# Side-chain replacements in a minibinder against polyketide cyclase

The target is polyketide cyclase from the Rhizobium/Agrobacterium group.

Target sequence: MTHAAYALQIVREFDVPAEKLYKVWTTPERFGEWFCPLPWKVTQARADLRPGGESFVLMQGPEGETVPNAGVYLEVVPNRKLVFTDAYTAGWVPSAKPFMTGIIAFEDIGGGRSRYTATAVHWAEEDMIAHRDMGFEQGWGVVADQMAEIAKKM

Starting binder sequence: MSEKEEEKLYAEVFSEAMSKLFKKIREYKEEKGIEEYSGQPFLSLMFLAHRIVKKYGGRELSEEEKEKIVEKVFEKFKKFVER

Structure prediction before any mutation:
Amino acid sequence: MTHAAYALQIVREFDVPAEKLYKVWTTPERFGEWFCPLPWKVTQARADLRPGGESFVLMQGPEGETVPNAGVYLEVVPNRKLVFTDAYTAGWVPSAKPFMTGIIAFEDIGGGRSRYTATAVHWAEEDMIAHRDMGFEQGWGVVADQMAEIAKKM
Amino acid sequence: MSEKEEEKLYAEVFSEAMSKLFKKIREYKEEKGIEEYSGQPFLSLMFLAHRIVKKYGGRELSEEEKEKIVEKVFEKFKKFVER
Repeated sequence: MTHAAYALQIVREFDVPAEKLYKVWTTPERFGEWFCPLPWKVTQARADLRPGGESFVLMQGPEGETVPNAGVYLEVVPNRKLVFTDAYTAGWVPSAKPFMTGIIAFEDIGGGRSRYTATAVHWAEEDMIAHRDMGFEQGWGVVADQMAEIAKKM
Repeated sequence: MSEKEEEKLYAEVFSEAMSKLFKKIREYKEEKGIEEYSGQPFLSLMFLAHRIVKKYGGRELSEEEKEKIVEKVFEKFKKFVER
């Protein structure tokens, strides 16, 4: 029996409203402030917020290393949810070897606070295990904490 | 060692480790004829390297220690592409 999803997830509660977290995720010109660990930076970012719209981030290291993260959005629900995948790039061009689909949920929980749920679903169990062993929880947690700090300033 | 000195040392070691890792990955792809992969696994590999280097915060690392870090992270990359 195959699971419907080989998933890894983090959950955080933050002292900011959900719409501010969503705004950080949907403001590509500010991705360099939170998306990767220093001294890495983001030199290009595009967020065409619609099903099939481009989701693109180009990370650059201090020695000129580059890592593109290309994909498309599958679902965009203002202030509540983003779903993106690396299974396609813009124009519905299939990727040679997709890794995951990301599901980011933003929920107001009262008192100006929010619940942030970030889920990665994978096509194969071994990919999920590899992602977990690479430090998914800690890494995505650090990114979420950095995102929330930016959101508080917005 | 002050917190500022630890931060500087960390950044230098992390940047060097990532540069070495990138070189190994590039050479491996060329050797095996591996085509482009999603950048998402690299983000996870980057945070793995970050966590390992952070454990060594507060001291210089020998070239042997740096190479061990790179090799550990690179083996995760190899397992991923060979699956």

Every structure, and every gain, loss or unchanged result described here, is a computational estimate rather than a measurement.

## p.Ser19Glu

The binder replacement p.Ser19Glu ranks about level with the template, meaning the best design so far, here the starting sequence. In helix 1, binder Ser19 rests against target Glu63. Glutamate keeps that contact but brings two negative charges together, apparently at little net cost. The template keeps serine.

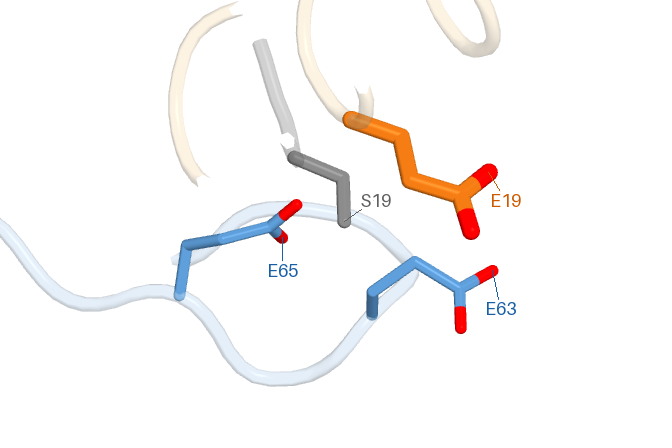
Binder p.Ser19Glu near target Glu63 and Glu65, with the old side chain gray, the new one orange and target residues blue. Only one of the repeated predictions is pictured each time, with dashes for its possible hydrogen bonds; the text counts only contacts that most of the models share.

## p.Met18Arg

With p.Met18Arg, the design becomes a far poorer predicted binder. Met18, in the binder's helix 1, lies against target Trp40. The mutant cannot be placed reliably, so its contacts are unknown, but a charged group may be a poor substitute for methionine beside this aromatic ring.

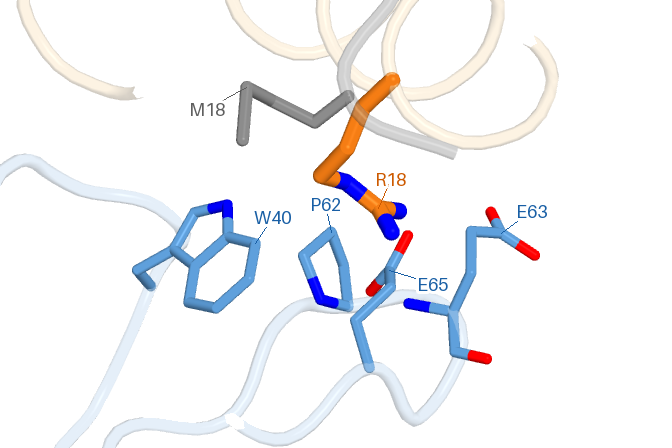
Binder p.Met18Arg, laid onto the template's pose, with target Trp40, Pro62, Glu63 and Glu65.

## p.Gln40Asn

The replacement p.Gln40Asn leaves the modelled interaction essentially unchanged. At the start of binder helix 2, either amide residue makes a backbone hydrogen bond with target Asn69 and touches target Met100. The shorter asparagine adds a hydrogen bond to target Asp86, yet brings no clear benefit, so glutamine stays.

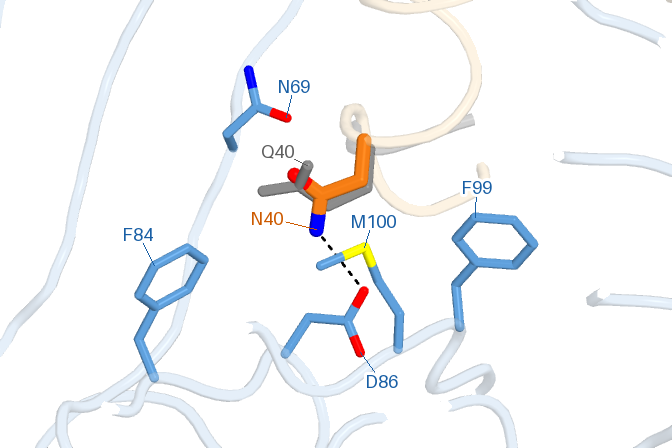
Binder p.Gln40Asn with target Asn69, Asp86 and Met100.

## p.Glu36Thr + p.Lys76Tyr + p.Phe80Met

Together, p.Glu36Thr + p.Lys76Tyr + p.Phe80Met rank much like the template and are not kept. Binder loop position 36 has no lasting target contact either way. In binder helix 3, Tyr76 settles against target Asp133 and Met134, which lysine only grazes, and hydrogen-bonds to the Asp133 backbone. Binder Met80 keeps target Met134 but loses target Phe99, so gains and losses may cancel.

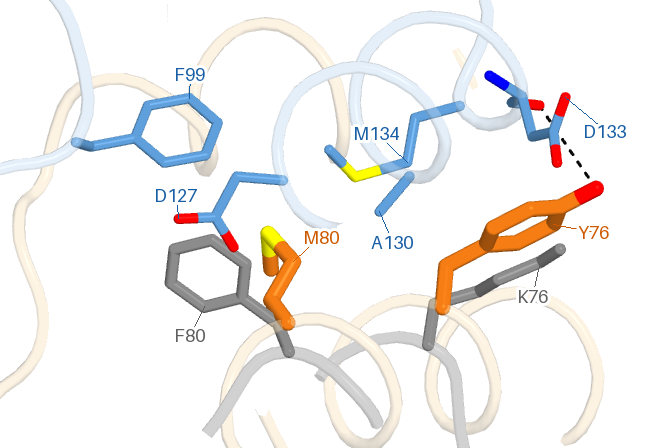
Binder p.Lys76Tyr + p.Phe80Met with target Phe99, Asp133 and Met134.

## p.Met46Ile

The modelled interface improves with p.Met46Ile, and this mutant becomes the template. In binder helix 2, isoleucine retains methionine's contacts with target Pro37 and Trp40 but gives up target Met59. Elsewhere, binder Ser15 reaches target Pro62, and binder Ser19 gains a backbone hydrogen bond with target Glu65. The compact, branched side chain may let helix 1 sit more favorably.

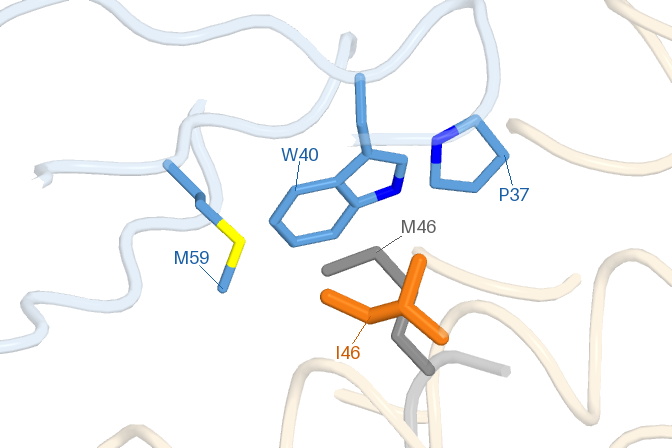
Binder p.Met46Ile with target Pro37, Trp40 and Met59.

## p.Ser19Thr + p.Glu35Lys + p.Ile46Leu

The mutant p.Ser19Thr + p.Glu35Lys + p.Ile46Leu ranks worse. Binder Thr19 still touches target Glu63 and hydrogen-bonds to target Glu65, while binder loop position 35 remains without a steady partner. Binder Leu46 recovers target Met59 just as binder Leu43 loses it. Leucine may fit less well than isoleucine, but the three effects cannot be separated.

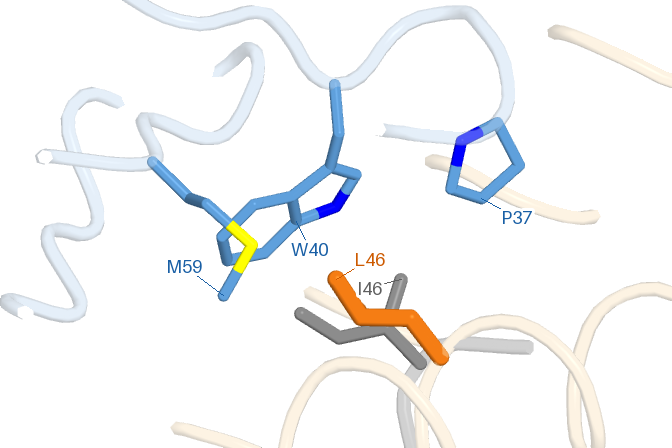
Binder p.Ile46Leu with target Pro37, Trp40 and Met59.

## p.Phe14Trp + p.Lys76Asn + p.Arg83Leu

Combining p.Phe14Trp + p.Lys76Asn + p.Arg83Leu gives a much poorer predicted binder. In the template, Phe14 of helix 1 covers the target loop from Pro37 to Trp40, while binder Lys76 and Arg83 touch target Asp133 and Glu126, respectively. No dependable arrangement emerges for the mutant. Tryptophan could be too bulky for the loop, although either other replacement could contribute.

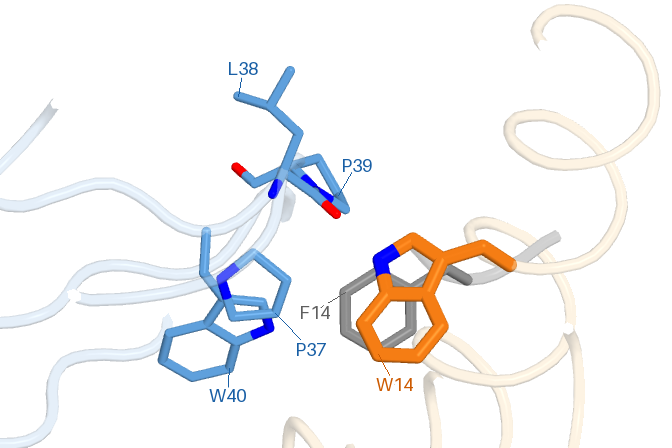
Binder p.Phe14Trp with target Pro37, Leu38, Pro39 and Trp40.

## p.Arg51Ile

With p.Arg51Ile, the modelled interaction gets stronger, and the replacement is carried forward. Arginine in binder helix 2 leans on target Gln138; isoleucine keeps this contact and adds target Val142. Binder Phe47 also picks up target Phe35. A branched hydrocarbon plausibly suits the nonpolar valine better than a long, charged side chain does.

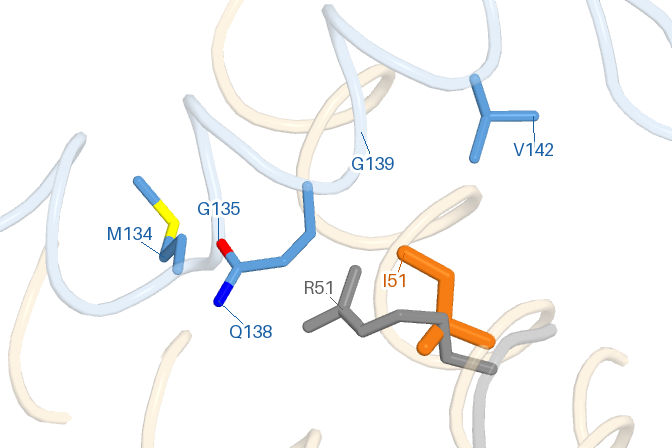
Binder p.Arg51Ile with target Gln138 and Val142.

## p.Lys76Met

The modelled interface deteriorates with p.Lys76Met. This binder helix 3 residue switches from target Asp133 to Met134, and binder Ser19 loses its backbone hydrogen bond with target Glu65. Removing a positive charge near aspartate may matter, though the earlier mutant containing uncharged Tyr76 holds its rank.

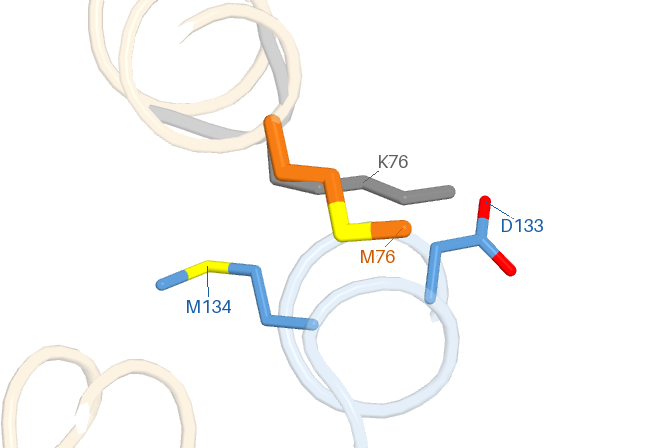
Binder p.Lys76Met with target Asp133 and Met134.

## p.Phe14Asn

The p.Phe14Asn mutant ranks far worse. Binder Asn14 hydrogen-bonds to the backbone of target Leu38, but of the ring's broad packing across that loop, only the contact with target Pro39 survives. Binder Tyr10 and Ser19 also lose hydrogen bonds to the target. A new polar bond evidently cannot replace a well-fitted nonpolar surface here.

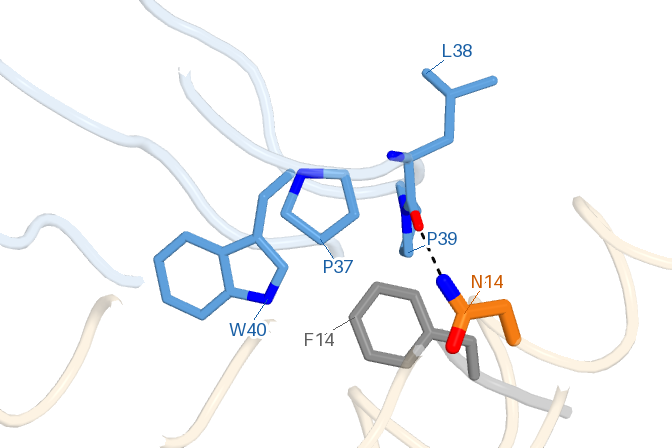
Binder p.Phe14Asn with target Pro37, Leu38, Pro39 and Trp40.

## p.Gln40Asn + p.Ser44Ala + p.Phe47Leu

The combination p.Gln40Asn + p.Ser44Ala + p.Phe47Leu makes a better predicted binder and becomes the template. All three sit in binder helix 2. Asn40 keeps a hydrogen bond to target Asn69, adds one to target Asp86 and reaches target Phe99. Ala44 trades serine's hydrogen bond with target His131 for nonpolar contact with target Met134.

Binder Leu47 covers less than phenylalanine but retains target Pro37, Gly139 and Val143. Since Asn40 alone is neutral in an earlier template, the gain may involve the other replacements or their combination.

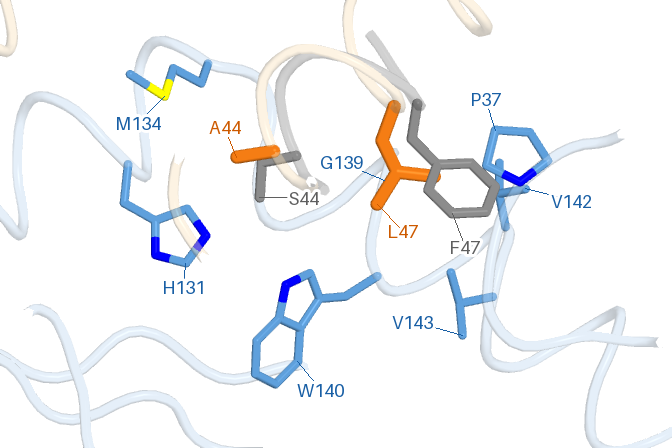
Binder p.Ser44Ala + p.Phe47Leu with target Pro37, His131, Met134 and Val143.

## p.Phe14Val + p.Phe22Ala + p.Asn40Glu

Under p.Phe14Val + p.Phe22Ala + p.Asn40Glu, the modelled interaction gets much weaker. The binder shifts, with Val14 only brushing target Leu38. In helix 1, binder Ala22 scarcely reaches target Glu65, whereas phenylalanine covers target Trp40, Glu65 and Val67. Binder Glu40 loses the hydrogen bonds to target Asn69 and Asp86. Lost aromatic surface and repulsion from that aspartate are both plausible causes.

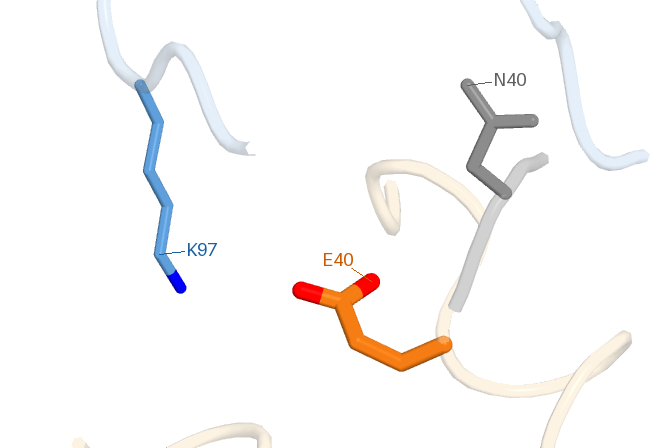
Binder p.Asn40Glu near target Lys97, with the template laid onto the new pose.

## p.Phe22Tyr

The design ranks far worse with p.Phe22Tyr. Binder Phe22 nestles against target Trp40, Glu65 and Val67, but the tyrosine version has no trustworthy placement. Its only addition is a hydroxyl, which may lack room or a hydrogen-bonding partner at this site.

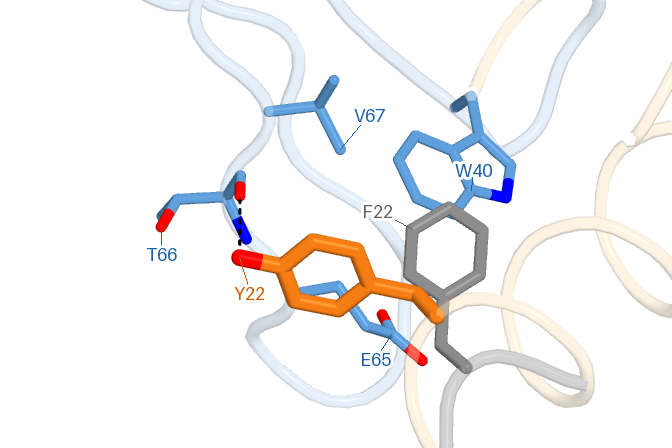
Binder p.Phe22Tyr with target Trp40, Glu65 and Val67.

## p.Arg26Phe

With p.Arg26Phe, the modelled interface deteriorates sharply. Arg26, in binder helix 1, has no persistent target contact, whereas phenylalanine meets target Glu65. Meanwhile, binder Tyr10 and Ser19 lose their hydrogen bonds to the target, and binder Phe80 leaves target Met134. The ring may unsettle the binder's seating, or arginine's charge may help near this acidic loop.

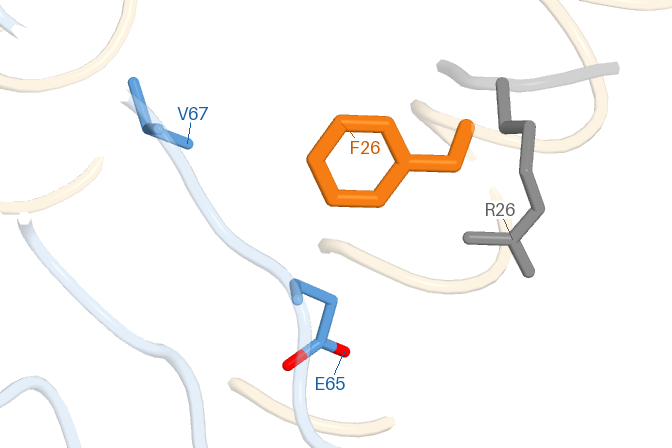
Binder p.Arg26Phe with target Glu65 and Val67.

## p.Leu48Tyr

The p.Leu48Tyr mutant is a poorer predicted binder. Either side chain reaches target Met134 from binder helix 2, so local contacts do not explain the decline. Farther away, binder Tyr10 loses its hydrogen bond to the target Leu38 backbone, perhaps because accommodating the larger ring disturbs the fit.

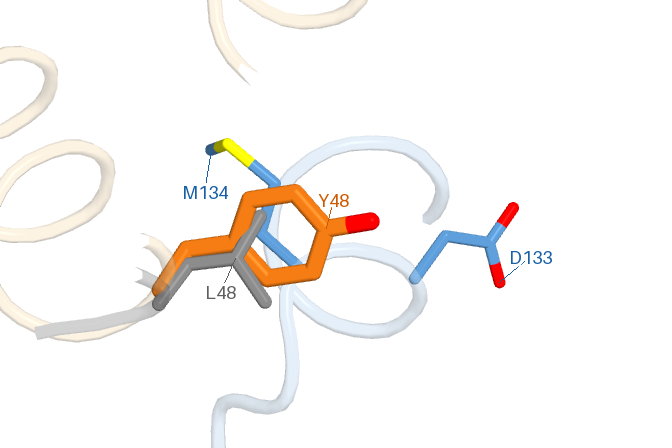
Binder p.Leu48Tyr with target Asp133 and Met134.

## p.Ser38Ala

The modelled interaction becomes far weaker with p.Ser38Ala. Ser38, in the binder loop before helix 2, hydrogen-bonds to target Asp86. Alanine loses that bond and merely skims target Lys97 and Phe99. Because only a hydroxyl is removed, its pairing with the carboxylate is probably important.

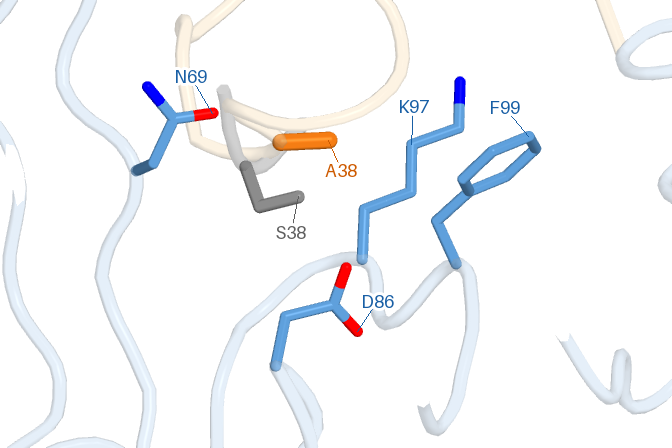
Binder p.Ser38Ala with target Asp86, Lys97 and Phe99.

## p.Pro41Met

The replacement p.Pro41Met ranks better and joins the template. Near the start of binder helix 2, proline touches target Phe99, while methionine spans target Phe99 and Met134. Binder Phe80 also gains target Asp127. The longer nonpolar reach seems to outweigh a lost backbone hydrogen bond between binder Gly39 and target Pro68.

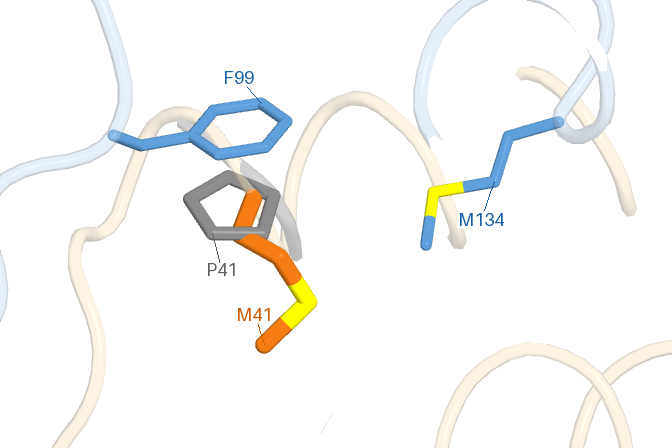
Binder p.Pro41Met with target Phe99 and Met134.

## p.Ser38Gln

With p.Ser38Gln, the design ranks much worse, so serine stays. Binder Gln38 hydrogen-bonds to the backbones of target Asp86 and Lys97 and spreads onto target Pro98 and Phe99. These wider contacts apparently cannot replace serine's own bond to target Asp86. Taken with the alanine result, this suggests that both small size and a hydroxyl matter.

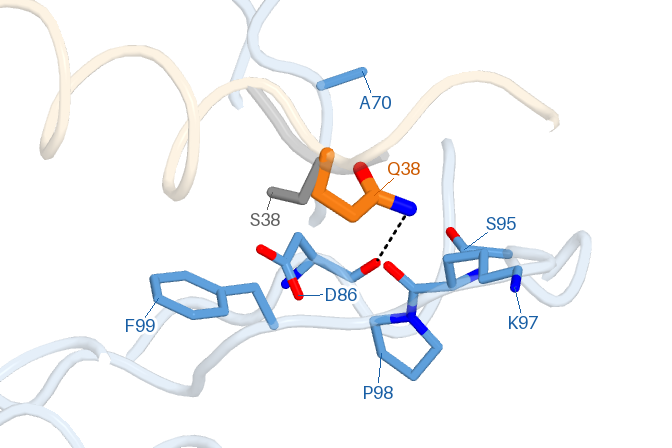
Binder p.Ser38Gln with target Asp86, Lys97, Pro98 and Phe99.

## The final design and what the target wants

The best design carries p.Gln40Asn + p.Pro41Met + p.Ser44Ala + p.Met46Ile + p.Phe47Leu + p.Arg51Ile. It ranks far better than the start, and its interface is confidently predicted.

Final binder sequence: MSEKEEEKLYAEVFSEAMSKLFKKIREYKEEKGIEEYSGNMFLALILLAHIIVKKYGGRELSEEEKEKIVEKVFEKFKKFVER

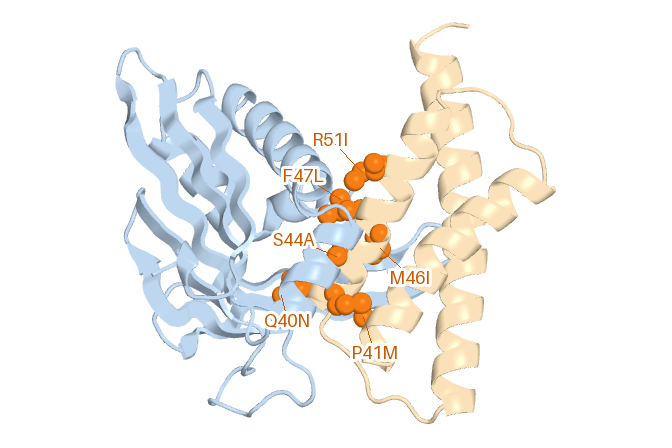
The final complex, with the target pale blue, the binder pale orange and side chains that differ from the start as orange spheres.

The predictions favor a nonpolar cover for the target loop from Pro37 to Trp40, supplied by binder Phe14, Met18, Phe22, Ile46 and Leu47. They also favor hydrophobic reach from binder Met41 to target Phe99 and Met134, alongside binder Ala44, Leu48 and Phe80, and from binder Ile51 to target Val142. The polar anchor appears to be the small hydroxyl side chain of binder Ser38 at target Asp86, accompanied by a neutral amide at binder position 40.

On the binder, the models argue against arginine at 18, a small polar residue at 14, tyrosine at 22 or 48, phenylalanine at 26, methionine at 76, and alanine or glutamine at 38. Extra contacts alone are a poor guide, especially when they come at the expense of helix 1's fit or the serine anchor.